The target is a bacterial HIT domain-containing protein.

Target sequence: MSFSLHPTLKKDCIELGQLELCRVLLMNDSQFPWLILVPKRENITEIHQLSTTDQQQLIRESSFIAEKLAGLFQADKMNIAALGNMVPQLHIHHVVRYKTDKA

Starting minibinder sequence: MRFELDQEEARRKVRNDPDKDEYAKEYRELAMETHEHLKRVRGIKPEKYDEALDLTYLAVKYFYAEFRRQGFEINPRDIKWKVRVVVDLVMD

Folding the sequences together gives this model.
């Protein structure tokens, strides 16, 4: 594969490994578990640019990660989002949150 | 669902860490603590103990190496929960 991670993601994250579709990254944030999924596809900036099959696989992998994080850290909520405008490469945040969090 | 840690890359990054031997005691202590925790809460099968321990030890060394390389503050508690995530995903 000629897929490569955006330099900013390489700089800001620690690479954990991969699933079938996604590279799995960890944000270095000591307060909340925070994983990022990046589909291993060239030139993808948005979910709708993925094939239908890949879109389905993405949600399966996102759900798997969310379930593992929620269980491991006893999350009150999982925040899952494709946010930000600084890194064009599609990346999906998965953040463990608690009712006592300020945001 | 199958998570794969890129263990070849992790081992390479550990080998390239100039301080890998400086904290050998800390690596061992953290790995043993994390492994014992996972045995209690995940119910790791006895035939998987060696694999889980080897993986835990590799993950600890990898996170220390990456935190040093990226200039992050080394916080054993922070590394411990990150190791738990990786081992939990791999041993699923």
């Amino acid at each position: 594969m000629s897929f490569s991670l955006h330099p900013t993601l390489k700089k800001d994250c620690i690479e954990l490994g991969q699933l079938e579709l996604c590279r799995v990254l960890l944000m270095n944030d000591s307060q909340f578990p925070w994983l990022i999924l990046v589909p291993k596809r060239e030139n993808i900036t948005e979910i709708h640019q993925l094939s239908t099959t890949d879109q389905q696989q993405l949600i399966r992998e996102s759900s798997f990660i969310a379930e593992k994080l929620a269980g491991l850290f006893q999350a009150d909520k999982m925040n899952i989002a494709a946010l930000g405008n600084m890194v064009p490469q599609l990346h999906i945040h998965h953040v463990v949150r608690y009712k006592t969090d300020k945001a | 669902m199958r998570f794969e840690l890129d263990q070849e890359e992790a081992r390479r990054k550990v080998r390239n860490d100039p301080d890998k031997d400086e904290y050998a005691k800390e690596y061992r202590e953290l790995a043993m603590e994390t492994h014992e925790h996972l045995k209690r809460v995940r119910g790791i099968k006895p035939e998987k103990y060696d694999e889980a321990l080897d993986l835990t030890y590799l993950a600890v060394k990898y996170f220390y190496a990456e935190f040093r390389r990226q200039g992050f503050e080394i916080n054993p508690r922070d590394i411990k929960w990150k190791v738990r995530v990786v081992v939990d995903l791999v041993m699923d």

All structures and binding effects described here are computed, and none has been measured.

## Variant 1: Leu5

Changing binder leucine 5 to phenylalanine is predicted to be tolerated, with no clear gain. This loop residue only grazes target Leu16 and Gly17, and the ring grazes Leu16 alone. The starting design remains the running best.

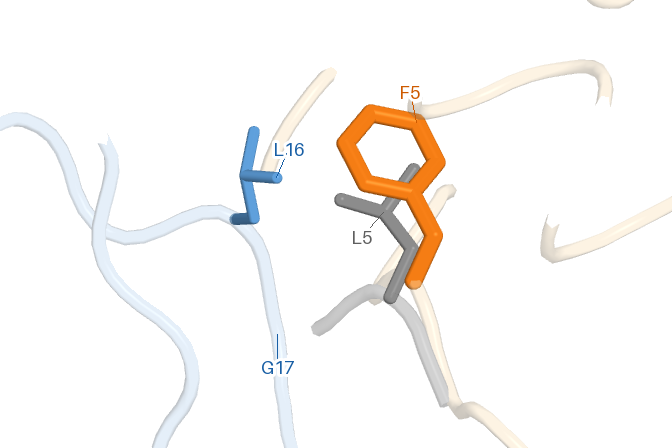
Leucine 5 (gray) to phenylalanine (orange), with target Leu16 and Gly17 in blue. In every panel, a dashed line is a polar contact in that particular model; the description keeps to bonds found in a majority of the models.

## Variant 2: Tyr62 and Lys82

Tyrosine 62 to lysine, together with lysine 82 to asparagine, is predicted to weaken binding greatly. Originally, binder Tyr62 lies against target Ile14 and hydrogen-bonds to the Glu15 backbone, while binder Lys82 meets target Leu26. The variant cannot be placed reliably, so neither substitution can be singled out.

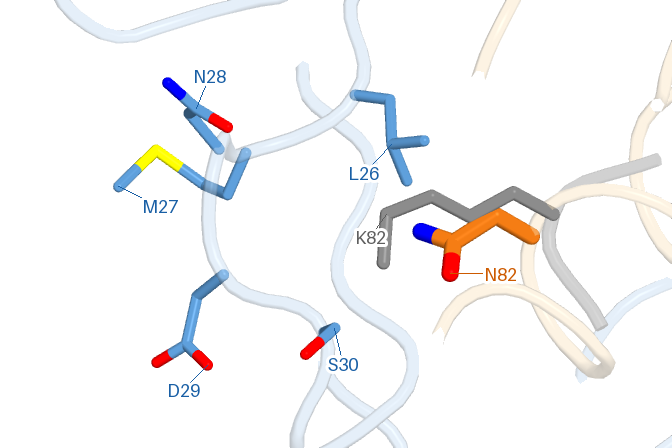
Lysine 82 to asparagine, with target Leu26 through Ser30.

## Variant 3: Phe3 and Val86

With phenylalanine 3 to tryptophan and valine 86 to isoleucine, predicted affinity is much lower. Binder Phe3 covers target Leu16, Gly17, Leu19 and Val24, and binder Val86 shares Leu16. Both replacements add bulk and may crowd this patch, but there is no dependable model to confirm it.

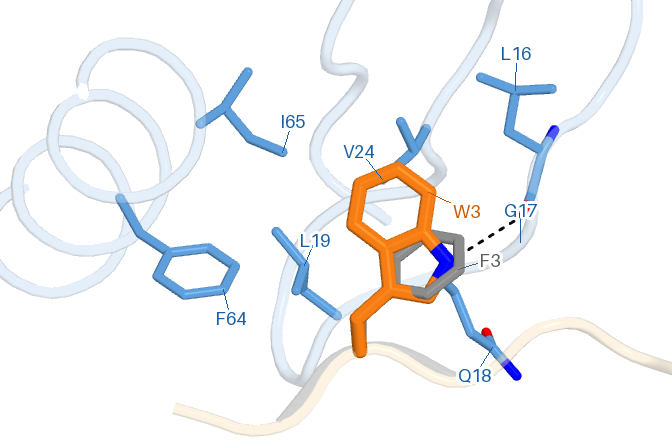
Phenylalanine 3 to tryptophan, with target Leu16 through Leu19, Val24, Phe64 and Ile65.

## Variant 4: Leu89

Leucine 89 to tryptophan is predicted to diminish binding. From binder helix 4, the leucine contacts target Phe64, Ile65 and Lys68. Tryptophan reaches target Leu35 and Leu69 but gives up Phe64, as does binder Asp92. The extra reach apparently does not repay the disturbed fit.

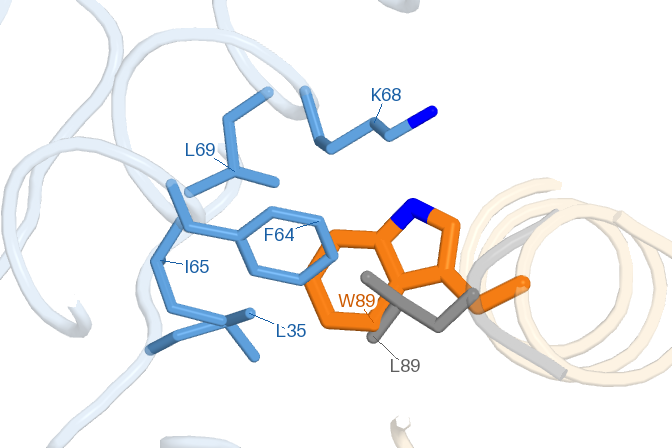
Leucine 89 to tryptophan, with target Leu35, Phe64, Ile65, Lys68 and Leu69.

## Variant 5: Lys82

Lysine 82 to alanine is predicted to boost binding greatly, and this variant becomes the running best. The lysine in helix 4 rests on target Leu26, whereas alanine only brushes Leu16 and Leu26. Binder Gln70 gains a hydrogen bond to the target Lys10 backbone, and binder Phe72 reaches target Lys11 and Asp12, although binder Tyr62 and Trp81 lose contacts. Removing a long, charged side chain from a nonpolar surface probably lets the binder settle more favorably.

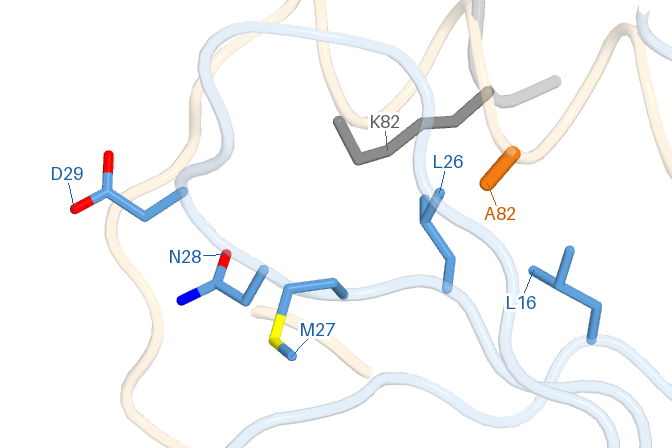
Lysine 82 to alanine, with target Leu16 and Leu26 through Asp29.

## Variant 6: Phe3

On changing phenylalanine 3 to aspartate, the modelled interface deteriorates sharply, and no reliable binding arrangement emerges. A short carboxylate is a poor chemical match for target Leu16, Leu19 and Val24, since it offers little nonpolar surface and is costly to remove from water.

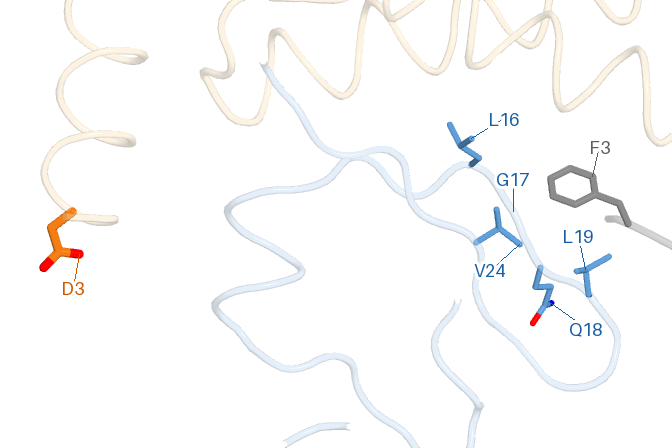
Phenylalanine 3 to aspartate, overlaid on the earlier pose, with target Leu16 through Leu19 and Val24.

## Variant 7: Ala82

Alanine 82 to tryptophan is predicted to weaken binding. Where alanine hardly meets the target, the indole contacts its Leu16, Leu26, Pro33, Leu35, Leu69 and Phe73. However, binder Gln70 and Phe72 lose the contacts that came with alanine. Bulk here seems to shift the binder, so richer local packing need not improve the whole interface.

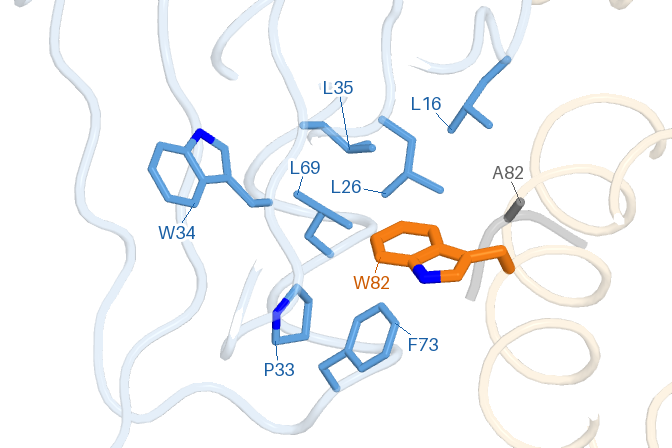
Alanine 82 to tryptophan, with target Leu16, Leu26, Pro33 through Leu35, Leu69 and Phe73.

## Variant 8: Phe63 and Arg77

Phenylalanine 63 to serine plus arginine 77 to glutamine is predicted to be very damaging. Binder Phe63, in helix 3, covers target Ile14 and Leu16, and binder Arg77 hydrogen-bonds to the target Ser30 backbone. Neither replacement keeps a stable contact, so the cost could come from lost packing, the lost bond or both.

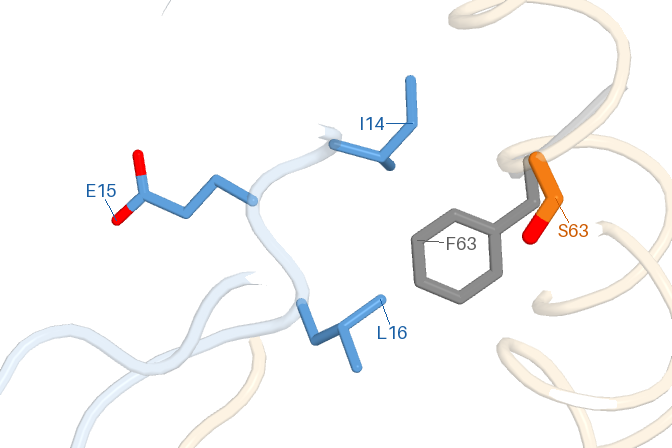
Phenylalanine 63 to serine, with target Ile14, Glu15 and Leu16.

## Variant 9: Phe3 and Ala82

Combining phenylalanine 3 to tryptophan with alanine 82 to arginine gives much lower predicted affinity. Tryptophan stays on the same target patch but loses Gly17. Arginine lies on target Leu26 and hydrogen-bonds to the backbone of Met27, Asn28 and Ser30, while binder Gln70 loses its bonds to the target backbone. Restoring length and charge at position 82 may hurt, though its effect is not isolated.

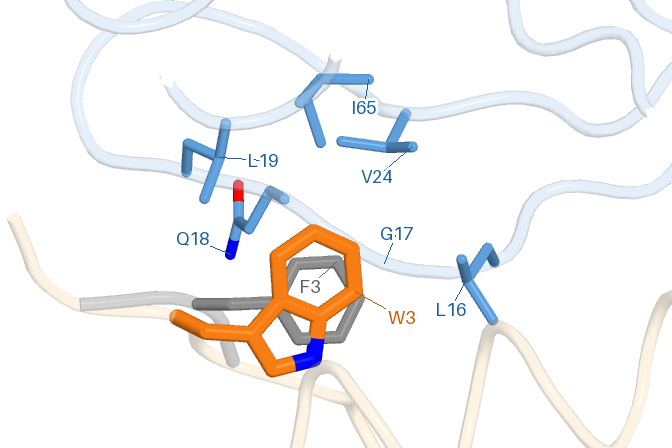
Phenylalanine 3 to tryptophan, with target Leu16 through Leu19, Val24 and Ile65.

## Variant 10: Met1 and Val86

With methionine 1 to phenylalanine and valine 86 to methionine, the modelled interface deteriorates greatly. The new ring keeps target Arg60, Glu61 and Phe64 but loses Leu19. Binder Met86 only skims target Leu16, where valine sits firmly, and binder Gln70 again loses its hydrogen bonds. Both replacements are hydrophobic, which suggests that shape matters too.

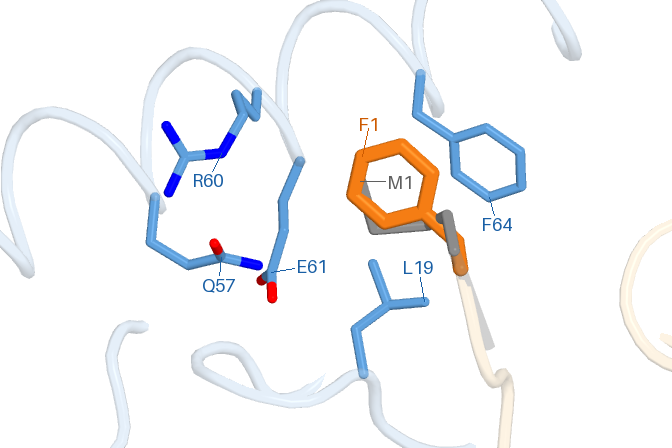
Methionine 1 to phenylalanine, with target Leu19, Gln57, Arg60, Glu61 and Phe64.

## Variant 11: Val85 and Val86

Valine 85 to arginine with valine 86 to phenylalanine is predicted to diminish binding severely. Both binder valines face target Leu16, and the first also meets target Leu35 and Phe73. Added charge and bulk plausibly disrupt this nonpolar seam, but the variant's placement is too uncertain to show how.

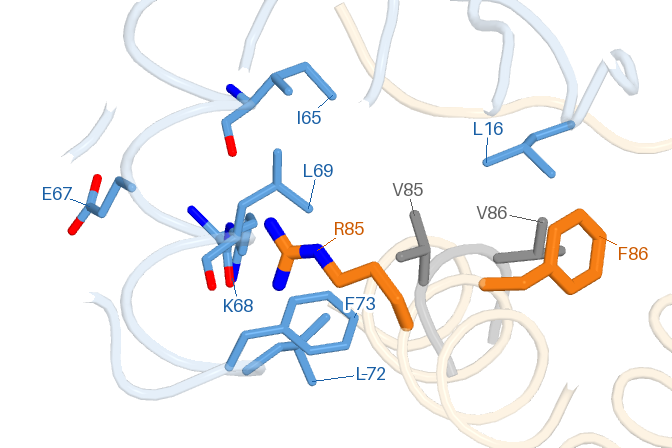
Valine 85 to arginine and valine 86 to phenylalanine, overlaid on the earlier pose, with target residues including Leu16, Leu72 and Phe73.

## Variant 12: Glu4 and Glu66

After glutamate 4 to serine and glutamate 66 to asparagine, predicted affinity is lower. Binder position 4 keeps its hydrogen bond with target Gln18, which joins the two backbones and needs no particular side chain. Binder position 66 loses a faint contact with target Ile14, and binder Phe72 leaves target Asp12. These small changes do not clearly explain the result.

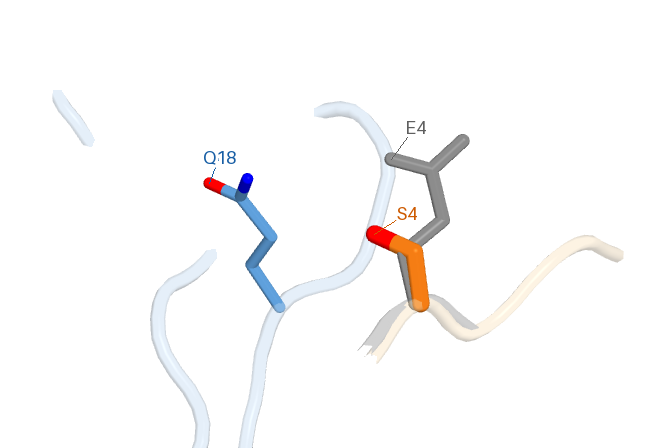
Glutamate 4 to serine, with target Gln18.

## Variant 13: Val86

Valine 86 to glutamate is predicted to be damaging. Firm packing against target Leu16 becomes marginal, probably because a carboxylate suits a leucine poorly. The binder gains contacts with target Leu72 and Phe73, but its Gln70 loses the hydrogen bonds to target Lys10 and Cys13.

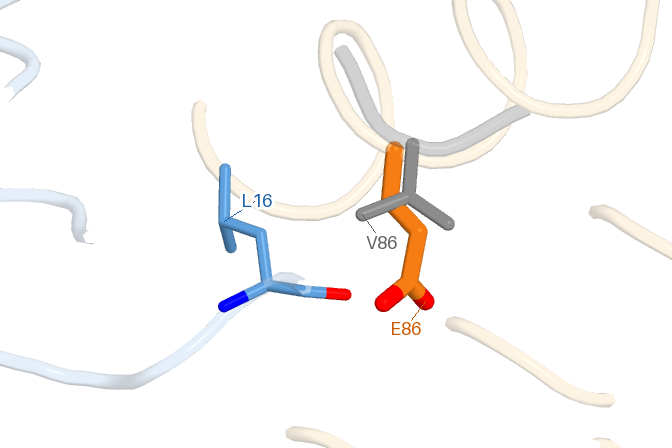
Valine 86 to glutamate, with target Leu16.

## Variant 14: Gln70

Changing glutamine 70 to threonine is predicted to weaken binding. From binder helix 3, glutamine hydrogen-bonds to the backbone of target Lys10 and Cys13 and leans on Ile14. Threonine makes no lasting contact. Although also polar, it is probably too short to span the gap.

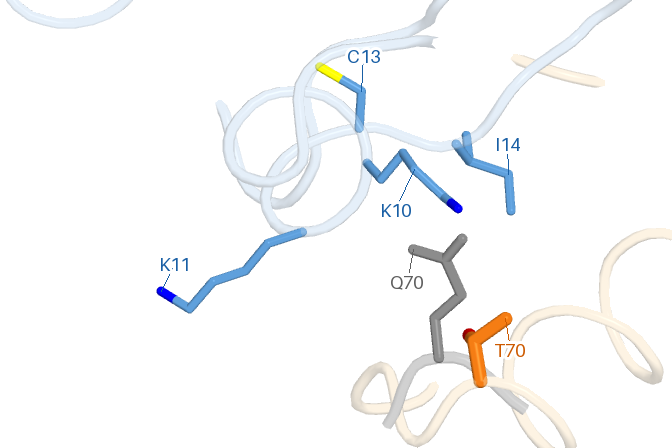
Glutamine 70 to threonine, with target Lys10, Lys11, Cys13 and Ile14.

## Variant 15: Phe3

Phenylalanine 3 to leucine leaves predicted affinity far lower. Leucine retains target Gly17, Leu19 and Val24 and adds Gln18, but it no longer reaches Leu16. The hydrogen bonds from binder Gln70 also disappear. Hydrophobicity alone seems insufficient without the reach and flat face of the ring.

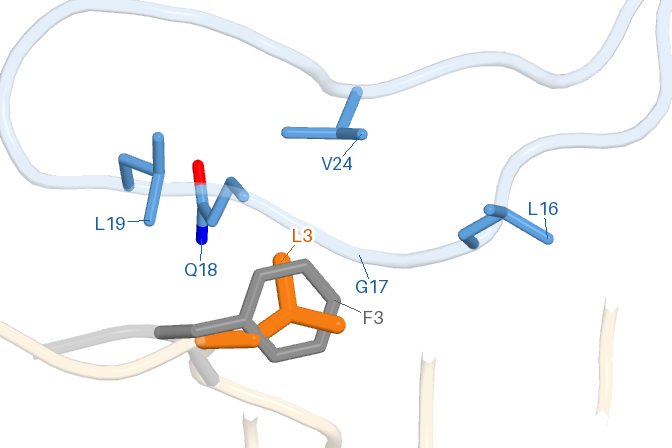
Phenylalanine 3 to leucine, with target Leu16 through Leu19 and Val24.

## Variant 16: Leu5

Leucine 5 to phenylalanine, now in a binder carrying Ala82, is predicted to be advantageous and joins the running best. Either side chain only grazes target Leu16, so the contacts do not explain the gain. The same substitution makes little difference in the starting design, showing that a predicted effect can depend on the rest of the sequence.

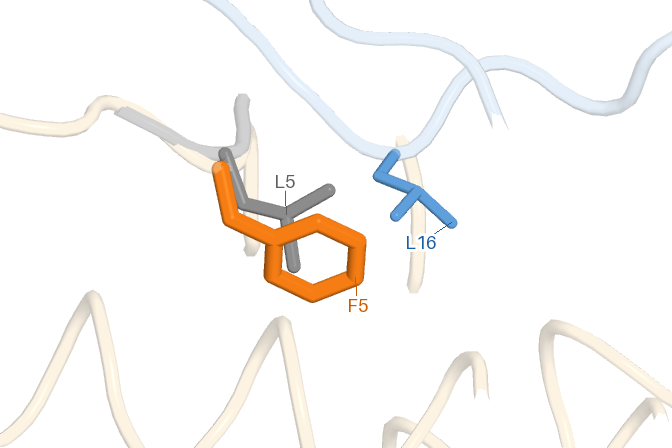
Leucine 5 to phenylalanine, with target Leu16.

## Variant 17: Phe3 and Phe5

With phenylalanine 3 to isoleucine and phenylalanine 5 to valine, the modelled interface deteriorates sharply. Isoleucine keeps target Gly17, Leu19 and Val24 but, like leucine, misses Leu16. Binder Val5 remains at the fringe. The pattern fits a need for the ring at position 3, although both substitutions may contribute.

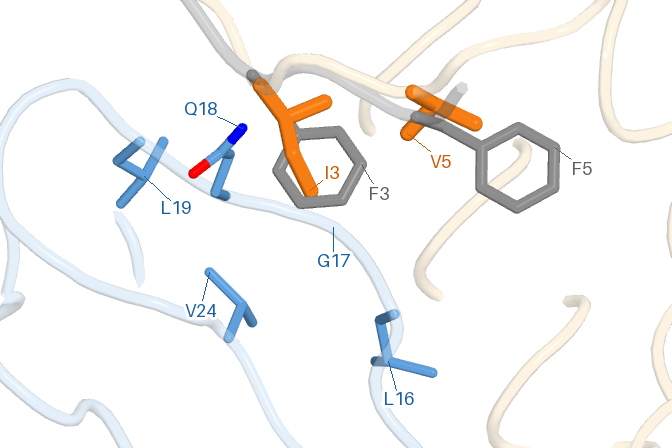
Phenylalanine 3 to isoleucine and phenylalanine 5 to valine, with target Leu16 through Leu19 and Val24.

## Variant 18: Trp81 and Ala82

Tryptophan 81 to leucine plus alanine 82 to lysine is predicted to weaken binding greatly. The tryptophan spans target Phe32, Pro33 and Phe73, while leucine reaches only Phe73. Lysine returns to target Leu26 and hydrogen-bonds to the Met27 backbone. Since lysine already compares poorly with alanine here, the separate cost of losing the indole is unclear.

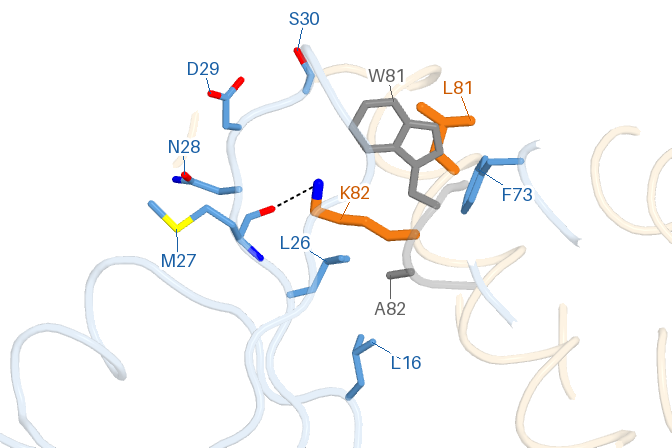
Tryptophan 81 to leucine and alanine 82 to lysine, with target Leu16, Leu26 through Ser30, and Phe73.

## Variant 19: Asp78 and Arg84

Aspartate 78 to glutamine with arginine 84 to methionine is predicted to strengthen binding, and both enter the running best. Binder Asp78 hydrogen-bonds to the backbone of target Asp29, but their negative charges lie close together. Neutral glutamine keeps that bond, adds one to target Asn28 and rests against Ser30. Binder Met84 retains arginine's contact with target Leu72 and extends to Phe73. Less repulsion and better nonpolar packing may both help, but their shares cannot be separated.

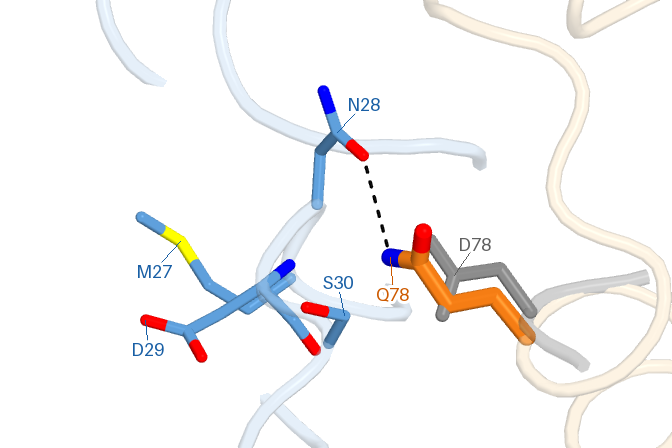
Aspartate 78 to glutamine, with target Met27 through Ser30.

## The overall best design

The best design is variant 19, which carries leucine 5 to phenylalanine, aspartate 78 to glutamine, lysine 82 to alanine and arginine 84 to methionine. Its predicted affinity is much higher than that of the starting design, and its interface is modelled with confidence.

Final sequence: MRFEFDQEEARRKVRNDPDKDEYAKEYRELAMETHEHLKRVRGIKPEKYDEALDLTYLAVKYFYAEFRRQGFEINPRQIKWAVMVVVDLVMD

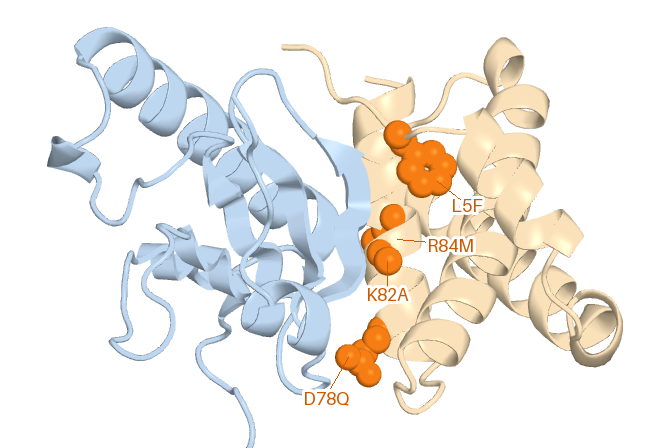
The final complex, with the target pale blue, the binder pale orange and the substituted side chains as orange spheres.

## What the target wants

The predictions favor closely fitted nonpolar side chains around target Leu16, supplied by binder Phe3, Phe63, Val85 and Val86. Position 3 does best with phenylalanine, and leucine or aspartate alone carries a large predicted cost. Binder Met1 and Leu89 cover the target helix around Phe64, while binder Trp81 and Met84 meet target Phe73. Position 82 does best with a small alanine, and in that setting phenylalanine is also preferred at position 5.

Around this core, the models favor polar groups that reach the target backbone: a long amide at binder position 70, arginine at 77, and neutral glutamine at 78 beside target Asp29. The backbone of binder Glu4 pairs with that of target Gln18. Side-chain preferences at binder positions 1, 63, 77, 78, 81, 84 and 85 are less certain because they rest on paired substitutions.

The predictions argue against charge at binder positions 3, 82 and 86, extra bulk at 82 and 89, and a short side chain at 70. They also caution against adding local contacts at the expense of the fit elsewhere.